# A helical minibinder against a bacterial dehydrogenase E1 domain

The starting design is a 63-residue minibinder that lays its first helix across a largely helical, hydrophobic face of a bacterial dehydrogenase E1 component domain-containing protein, with its third helix alongside. All structures here are predictions, and every change in binding comes from a computer model's assessment of them, not from experiment.

Target sequence: MKLNPISLFRTMTRMRAFDEACLEGVQTFEIHGELHTGIGQEAIGVALAQSLTPNDAVVSTHRNHFHALAKGVPPRALMAEIFEKETGLCRGRGGHMHPFDPEHHFSATGIVGASLPVALGYAYKFKMMGLPHIAVGICGDGATNHGTFHECLNMAAAWSLPLVCLVENNEYAISVRFRDVTATPTIAERASAYGITGRRVDGTDVEAVTLAFAETARHTRKGGGPSLLEATCYRFRGHYEGDHDNYRERAEKQRMRVEMDPILRYRRELLEHGAATEAELDAIGAKAREEMTAMLADVRADAMPDPAGAMDYVFAEVM

Starting binder: SIYYILMYMIQGFLLDNYNYDNGGELYAKAQQLADELYELYYNDGDDEELIKKFEEIMEELLF

The two are predicted to dock like this:
């Protein structure tokens, strides 16, 4: 696989700009509840975008924006769904928690541990029909200690299903609690219990995670059975619950945000190796922000769903 | 129980075949078949019986 550094950087900046635009809607109360952005995890989203085909399936979590964008879900329709507009993917009925796009084989669930068994359903279909597609089930490190995680990987292995389990592990924010409830040093090591391929990669290094995912996807697509990919990352959630931060703790956290930001990290690499100028990279970022600002203005003007349209069900549950 | 996982797998299949048209016959058929899986689970069907029923359901849905 040959990587295009400018394209990788651009894709990450567009994903960042998308989520930053959506956060404006939280501040203005246009988006209800807690918006779960992917800020800090853009490199993982790029890895998906580089290797998945239009017919591959993705089942994501409540933190789903970049996975949807990676699958080709139209950004305008995704943003409109997050803002609960009639023009959204699910006519505004799914909101920011449950975007669903059957045309692009993308879905998300807010139920911890449910993404894997839903993805198994896609993988089962692909294998039974002899299709050359893969299903990616995405979860956070917290879901890896649910019984369903182990049961799904065992079933996938036993049936040799074309499943990639992608774990987004926020290793930097790993508290003593993660190590208190997890029996192995890495999640990737668990793959050996099922006789499947397991790999761990730095999910803030866009080239590394892109290459790791591409190899993982290729292996599973070619009949190698299910795979487990652990991508470490840093979540840029704002505030600590603690009663106080001293100056040293705040400085350390700010340093980690700079060092673990995949966009800032890749920017430094491109500049250091002479692959781009500051002006070129700044222009890419500015264009991404301009695009998403214009999109936000358009989405804000869209109509709200008609309350009488309760008959328009998103998931076709029996009426 | 493996019932939970099998039901989510059926859901994954239905999501990939989602259709807004009045042709909800697939969804009605899938709901009926899922109800049969639920009944087997409710009546203490073991994992082997549940898997066999699931395989029958999926074969019927995929025609």
């Amino acid at each position: 696989m040959k990587l295009n550094p400018i394209s990788l950087f651009r894709t990450m900046t567009r994903m960042r700009a998308f989520d930053e635009a959506c956060l404006e809607g939280v501040q203005t109360f246009e988006i209800h509840g807690e918006l779960h952005t992917g800020i800090g995890q853009e490199a993982i989203g790029v890895a998906l975008a580089q290797s998945l085909t239009p017919n591959d399936a993705v089942v994501s979590t409540h933190r789903n924006h970049f996975h949807a964008l990676a699958k080709g879900v139209p950004p305008r329709a995704l943003m409109a769904e997050i803002f609960e507009k009639e023009t959204g993917l699910c006519r505004g009925r799914g909101g920011h928690m449950h975007p669903f796009d059957p045309e692009h084989h993308f879905s998300a669930t807010g139920i911890v541990g449910a993404s894997l068994p839903v993805a198994l359903g896609y993988a089962y279909k692909f294998k039974m029909m002899g299709l050359p597609h893969i299903a990616v089930g995405i979860c956070g490190d917290g879901a890896t200690n649910h019984g369903t995680f182990h049961e799904c990987l065992n079933m996938a292995a036993a049936w040799s299903l074309p499943l990639v389990c992608l774990v987004e592990n926020n290793e930097y924010a790993i508290s003593v609690r993660f190590r208190d409830v997890t029996a192995t040093p890495t999640i990737a090591e668990r793959a050996s219990a099922y006789g499947i391929t397991g790999r761990r990669v730095d999910g803030t290094d866009v080239e590394a995670v892109t290459l790791a995912f591409a190899e993982t996807a290729r292996h599973t697509r070619k009949g190698g059975g299910p795979s487990l990919l652990e991508a470490t990352c840093y979540r840029f959630r704002g505030h600590y619950e603690g009663d106080h931060d001293n100056y040293r703790e705040r400085a350390e956290k700010q340093r980690m945000r700079v060092e673990m930001d995949p966009i800032l990290r890749y920017r430094r690499e491109l500049l250091e190796h002479g692959a781009a100028t500051e002006a070129e990279l700044d222009a890419i970022g500015a264009k991404a922000r301009e695009e998403m600002t214009a999109m936000l203005a358009d989405v804000r003007a869209d109509a709200m769903p008609d309350p009488a349209g309760a008959m328009d069900y998103v998931f076709a549950e029996v009426m | 129980s493996i019932y939970y996982i099998l039901m989510y797998m059926i859901q994954g299949f239905l999501l990939d075949n989602y259709n807004y048209d009045n042709g909800g016959e697939l969804y009605a058929k899938a709901q009926q078949l899922a109800d049969e899986l639920y009944e087997l689970y409710y009546n203490d069907g073991d994992d082997e019986e549940l898997i066999k029923k699931f395989e029958e359901i999926m074969e019927e849905l995929l025609f």

At the start of helix 1, the binder's I2 and I5 lean on the target's M155. Y8 and M9 follow along the target helix running from A114 to K125, and L15 and Y18 reach the loops carrying the target's F100 and F315. From helix 3, the binder's I51, F54, M58 and L62 cover a patch formed by the target's Y124, M128, M129 and W159. Each mutant carries one swap and is compared with the running best, initially this design.

## Helix 1 and the edges of the interface

The first mutant, M9F, ranks far worse than the starting design. The binder's methionine lies against the target's L120, G121 and Y124. Phenylalanine keeps these partners and adds M155 and W159, but the binder's I5 loses the target's C152 and M155, and its L62 loses M129. The rigid ring probably disturbs the seating of its neighbours where a flexible methionine can adapt.

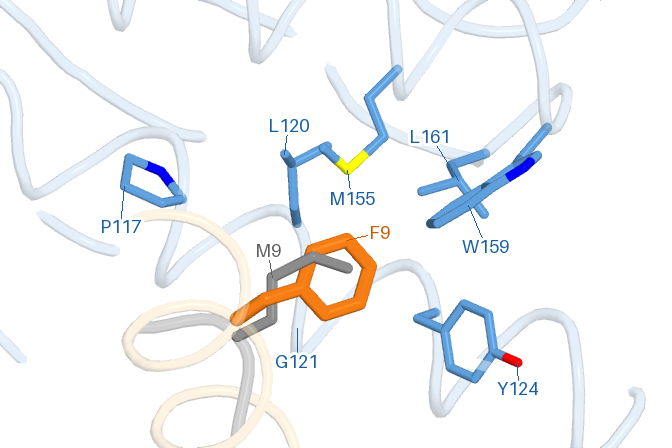
The M9F swap near the target's L120, G121, Y124, M155 and W159, with the old side chain gray, the new one orange and target residues blue. The close-ups each come from a single predicted structure, whose polar contacts are dashed; some don't hold up in repeat predictions, and the text doesn't count them.

Y18L leaves predicted affinity about the same. At the far end of helix 1, the tyrosine spans the target's F100, P102, V314 and F315, whereas leucine only grazes F100 and P102. The binder's L62 meanwhile picks up the target's K125. The ring seems to contribute less than its reach suggests, and the starting design stays.

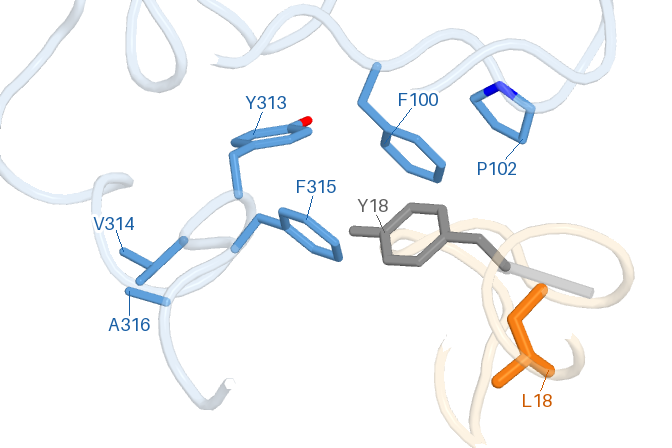
Y18L beside the target's F100, P102, V314 and F315.

Y4V is predicted to be tolerated, with no real gain. Neither tyrosine nor valine at this early position in helix 1 makes a lasting contact with the target, so there is little to lose. The swap is not kept.

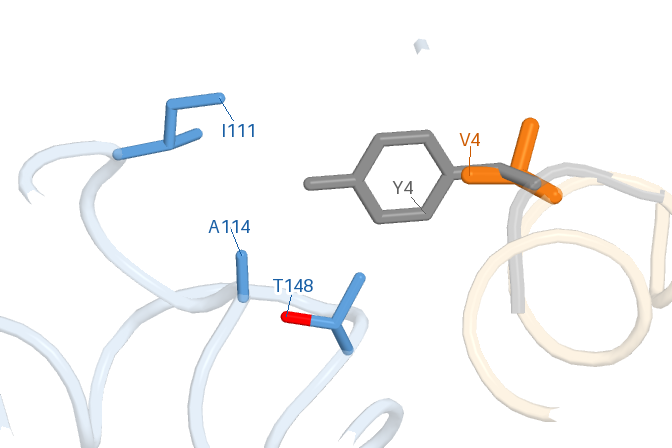
Y4V with the target's I111, A114 and T148.

Near the end of helix 3, L62D underperforms in silico. The leucine rests on the target's M128 and M129, while aspartate lets go of both. The binder's F63 takes up these methionines and K125, evidently without making up the loss. A short, charged side chain is likely a poor match for such a greasy patch.

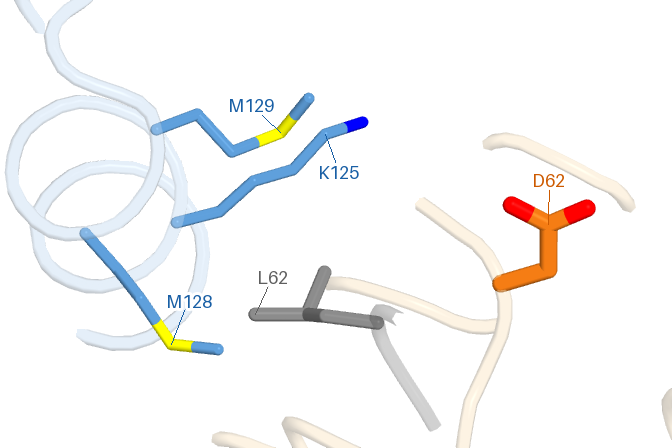
L62D by the target's K125, M128 and M129.

## Along the target's A114–K125 helix

D16A is predicted to improve binding and becomes the running best. In helix 1, the aspartate hydrogen-bonds to the target's H105, touches Y122 and forms a salt bridge with K125. Alanine gives up those side-chain polar interactions, but stays against Y122 and makes a backbone hydrogen bond to K125. The binder's N17 also settles against that lysine, and its I5 gains the target's T148. Perhaps the aspartate's bonds do not repay the cost of stripping water from its charge; alanine also suits a helix better.

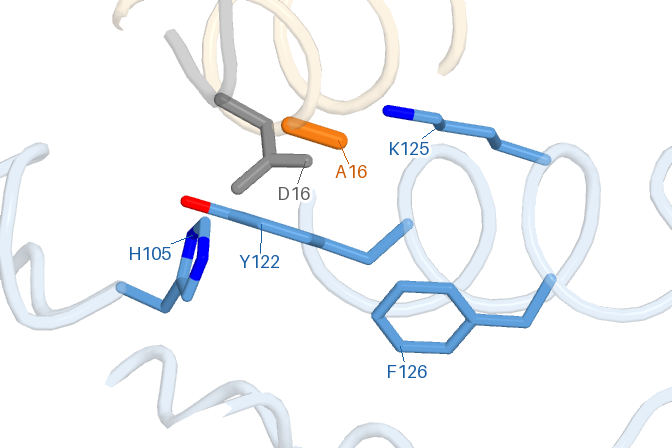
D16A among the target's H105, Y122, K125 and F126.

With Y8L, predicted affinity is higher, and this swap joins D16A in the running best. Tyrosine and leucine both sit on the target's A114, P117 and V118, so the contacts alone do not explain the gain. My reading is that a compact aliphatic side chain fits these small nonpolar residues more comfortably than a broad ring with a hydroxyl.

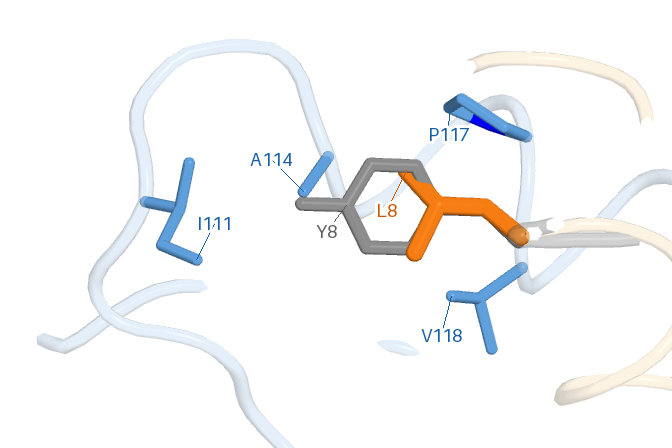
Y8L against the target's I111, A114, P117 and V118.

G12K is predicted to be severely damaging. The glycine, midway along helix 1, skims the target's V118, G121 and Y122; with lysine there, the model finds no reliable placement for the binder. Glycine presumably lets the two helices approach closely, leaving no room for a long, charged side chain.

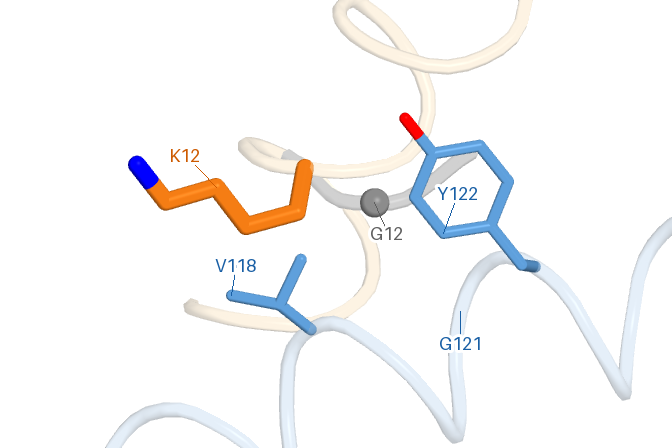
G12K facing the target's V118, G121 and Y122.

## The flanks of helix 1 and nearby helix 2

L6R ranks far below the running best. The leucine only brushes the target's M155, and arginine finds no stable partner. Elsewhere, the binder's I5 loses the target's C152, M9 loses P117, and A16 keeps touching K125 without its backbone hydrogen bond. The binder's N19 and Y20 gain contacts with the target's P102 and N55, respectively. This pattern suggests that helix 1 shifts, although the slight contact at position 6 hardly accounts for so large a drop.

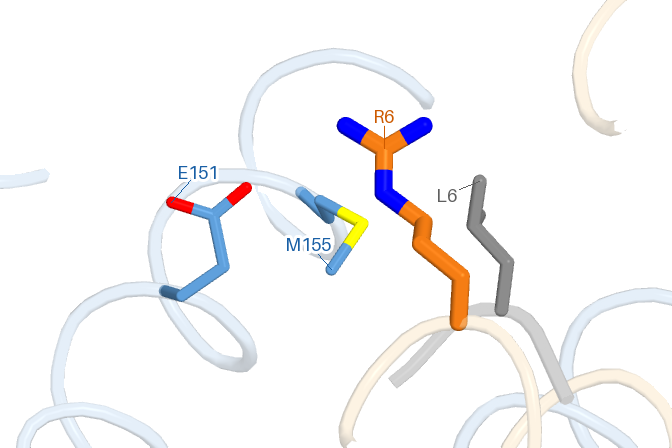
L6R next to the target's E151 and M155.

Y4G makes no appreciable difference to the ranking. In the running best, the binder's tyrosine just reaches the target's I111 and A114, and glycine has no persistent contact. Even removing the whole side chain appears to cost little, but Y4 stays.

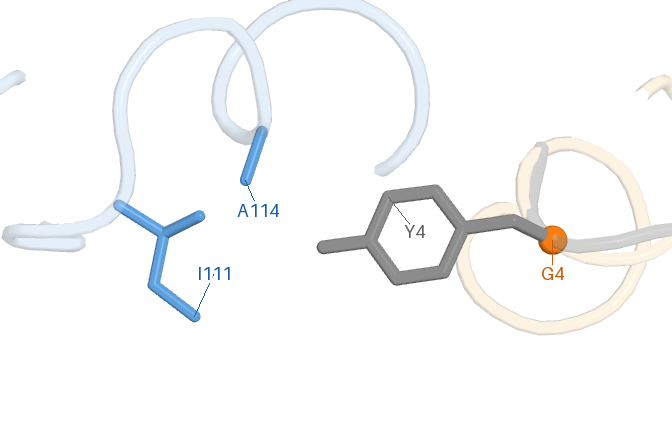
Y4G near the target's I111 and A114.

In helix 2, Y27F is predicted to impair binding. Neither ring engages the target consistently. The binder's Y18 loses the target's F100, and N19 loses its hydrogen bond to the backbone of P102, while the binder's M9, A16 and M58 gain contacts with G121, K125 and M128, respectively. Any effect of removing the hydroxyl is presumably indirect, and the contacts give no clear cause.

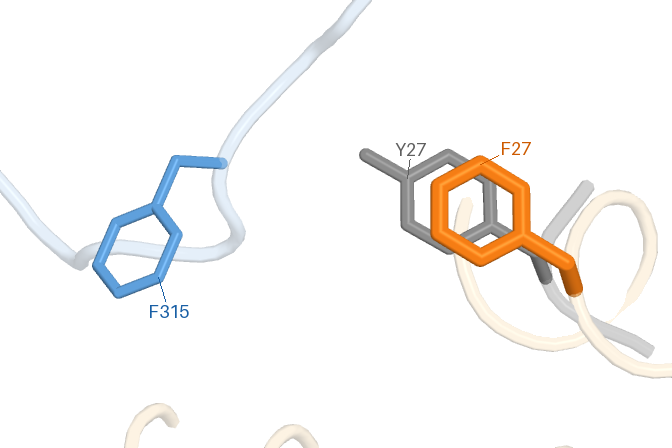
Y27F with the target's F315.

The ranking again holds level with Y4W, which is set aside. Tryptophan loses the tyrosine's faint contact with the target's I111 and A114 and establishes none of its own. With valine, glycine and tryptophan all tolerated, the binder's position 4 looks indifferent to size.

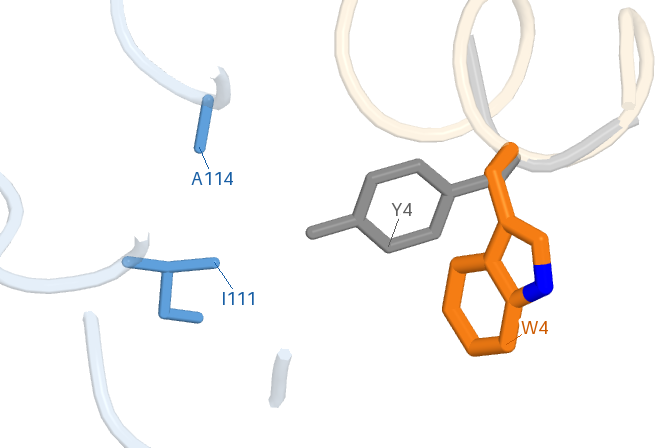
Y4W alongside the target's I111 and A114.

## The middle of helix 1 and the surrounding rim

G12L underperforms drastically in silico. Where glycine lightly meets the target's V118, G121 and Y122, leucine leaves the binder without a trustworthy docked position. Since a hydrophobic side chain fares as poorly as lysine, bulk is a likelier explanation than charge.

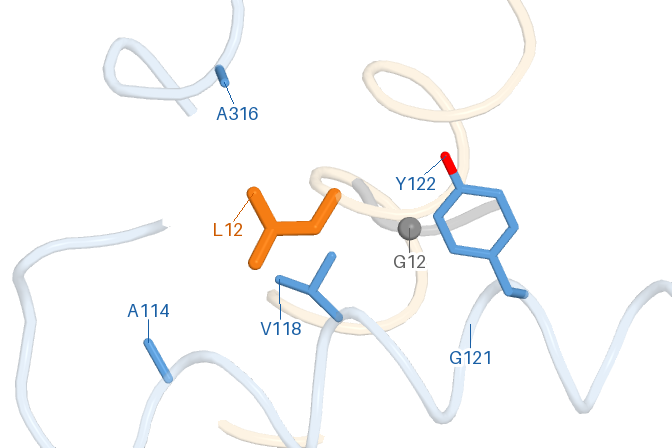
G12L laid onto the earlier design's pose, with the target's A114, V118, G121, Y122 and A316.

L15Q is predicted to be advantageous and is carried forward with D16A and Y8L. The leucine lies against the target's F100 and Y122. Glutamine preserves that packing and adds hydrogen bonds to the target's S107 and Y122. The binder's Q11 and L14 also gain the target's F315, and its N19 rests against P102. The site seems to suit a side chain whose nonpolar stem can lie along the rings while its amide tip satisfies nearby hydroxyls.

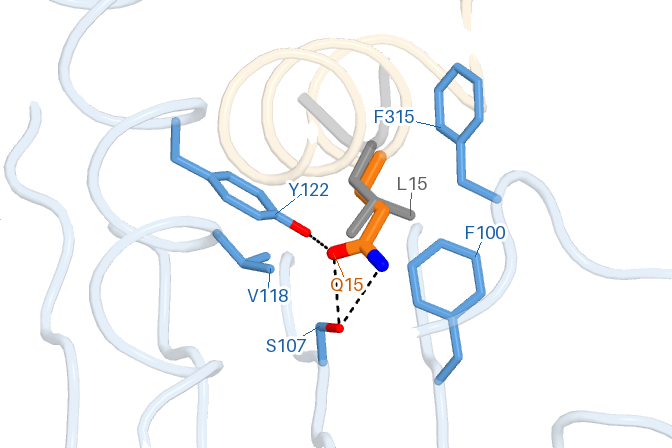
L15Q among the target's F100, S107, V118, Y122 and F315.

Predicted affinity is lower for E55K, in helix 3. Both glutamate and lysine lie against the target's W159, but in the mutant the binder's M9 trades W159 for M155. Reversing the charge may alter local electrostatics or how helix 3 sits, though the contacts do not settle the matter.

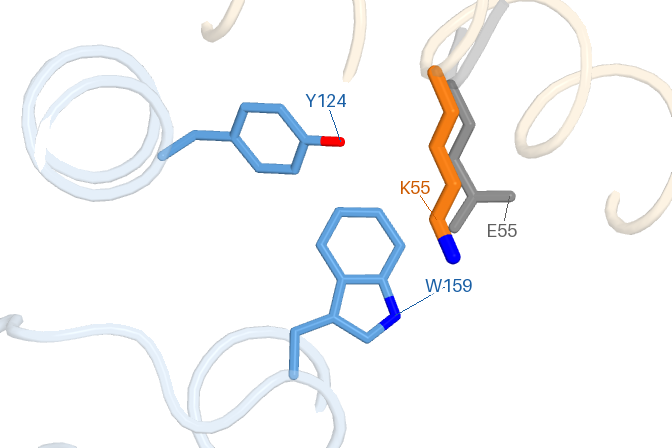
E55K beside the target's Y124 and W159.

Y27N performs on a par with the running best and is not adopted. The tyrosine now brushes the target's F315; asparagine does not, and the binder's Q11 and L14 lose F315 as well. The ring therefore seems dispensable. Given the earlier phenylalanine result, this helix 2 position may prefer a polar group, but the two swaps are made on different backgrounds.

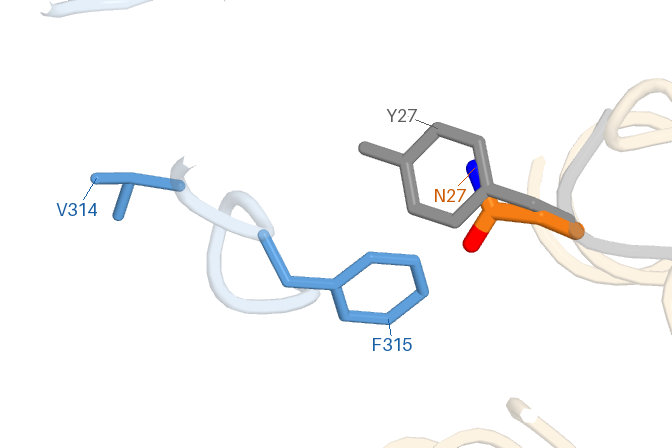
Y27N near the target's V314 and F315.

N17T ranks worse. Late in helix 1, the asparagine both touches the target's K125 and hydrogen-bonds to it; threonine keeps the touch without the bond. The binder's Q11, Y18 and N19 also lose packing against the target's F315, F100 and P102, respectively, while its M58 gains M128. Threonine is probably too short to replace the amide, and its branching may unsettle the end of the helix.

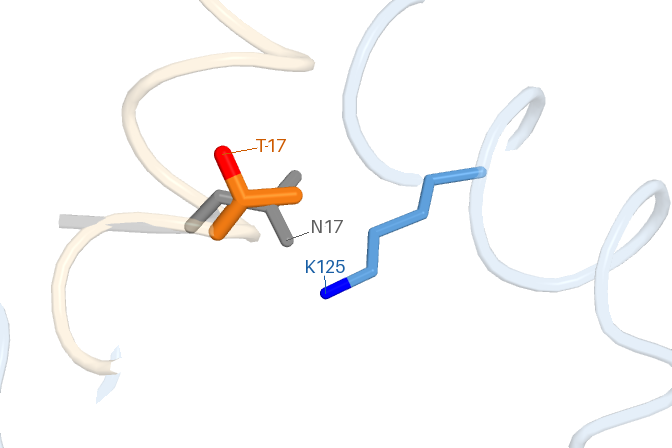
N17T at the target's K125.

N19L has an essentially neutral predicted effect, so the running best is unchanged. The binder's asparagine rests on the target's P102 and hydrogen-bonds to its backbone. Leucine drops the bond and lies against P102 and E103, while the binder's Q11 and L14 lose the target's F315. At this edge of the interface, extra packing may roughly offset a hydrogen bond.

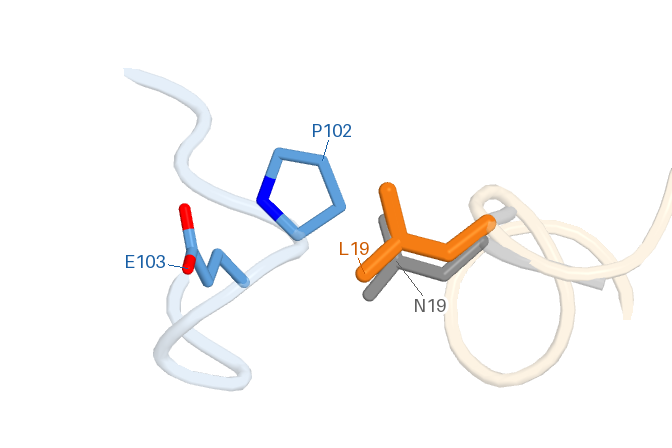
N19L by the target's P102 and E103.

## The assembled interface

The best design overall combines Y8L, L15Q and D16A, all in helix 1. It ranks far better than the starting design, and its interface is predicted with confidence.

Final binder: SIYYILMLMIQGFLQANYNYDNGGELYAKAQQLADELYELYYNDGDDEELIKKFEEIMEELLF

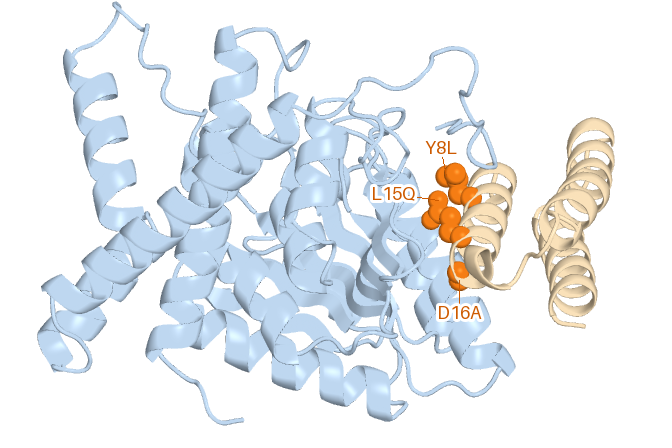
The final complex, with the target pale blue, the binder pale orange and the side chains that differ from the start as orange spheres.

## What this target wants

The predictions favor a binder helix that lies close along the target's A114–K125 helix with a mostly aliphatic face. In the binder, leucine is preferred to tyrosine at position 8, over the target's A114, P117 and V118, and flexible methionine to phenylalanine at position 9, against L120, G121 and Y124. Glycine is strongly favored at position 12 over both bulky replacements tried. The binder's I2 and I5 extend this face to the target's M155, though neither is varied here.

Further along, the predictions favor uncharged side chains: glutamine at binder position 15 to bond with the target's S107 and Y122, a small alanine at 16, and asparagine at 17 to bond with the target's K125. In helix 3, the binder's I51, F54 and M58, also untested, cover the target's Y124 and W159, and a hydrophobic residue at 62 suits the target's M128 and M129.

Binder position 4 tolerates a wide range of sizes, and 18 and 19 each accept leucine. The changes to avoid, by these predictions, are bulk at 12, phenylalanine at 9 or 27, arginine at 6, threonine at 17, lysine at 55 and aspartate at 16 or 62. Fit appears to matter more than added contacts, and even a modelled salt bridge can be worth giving up.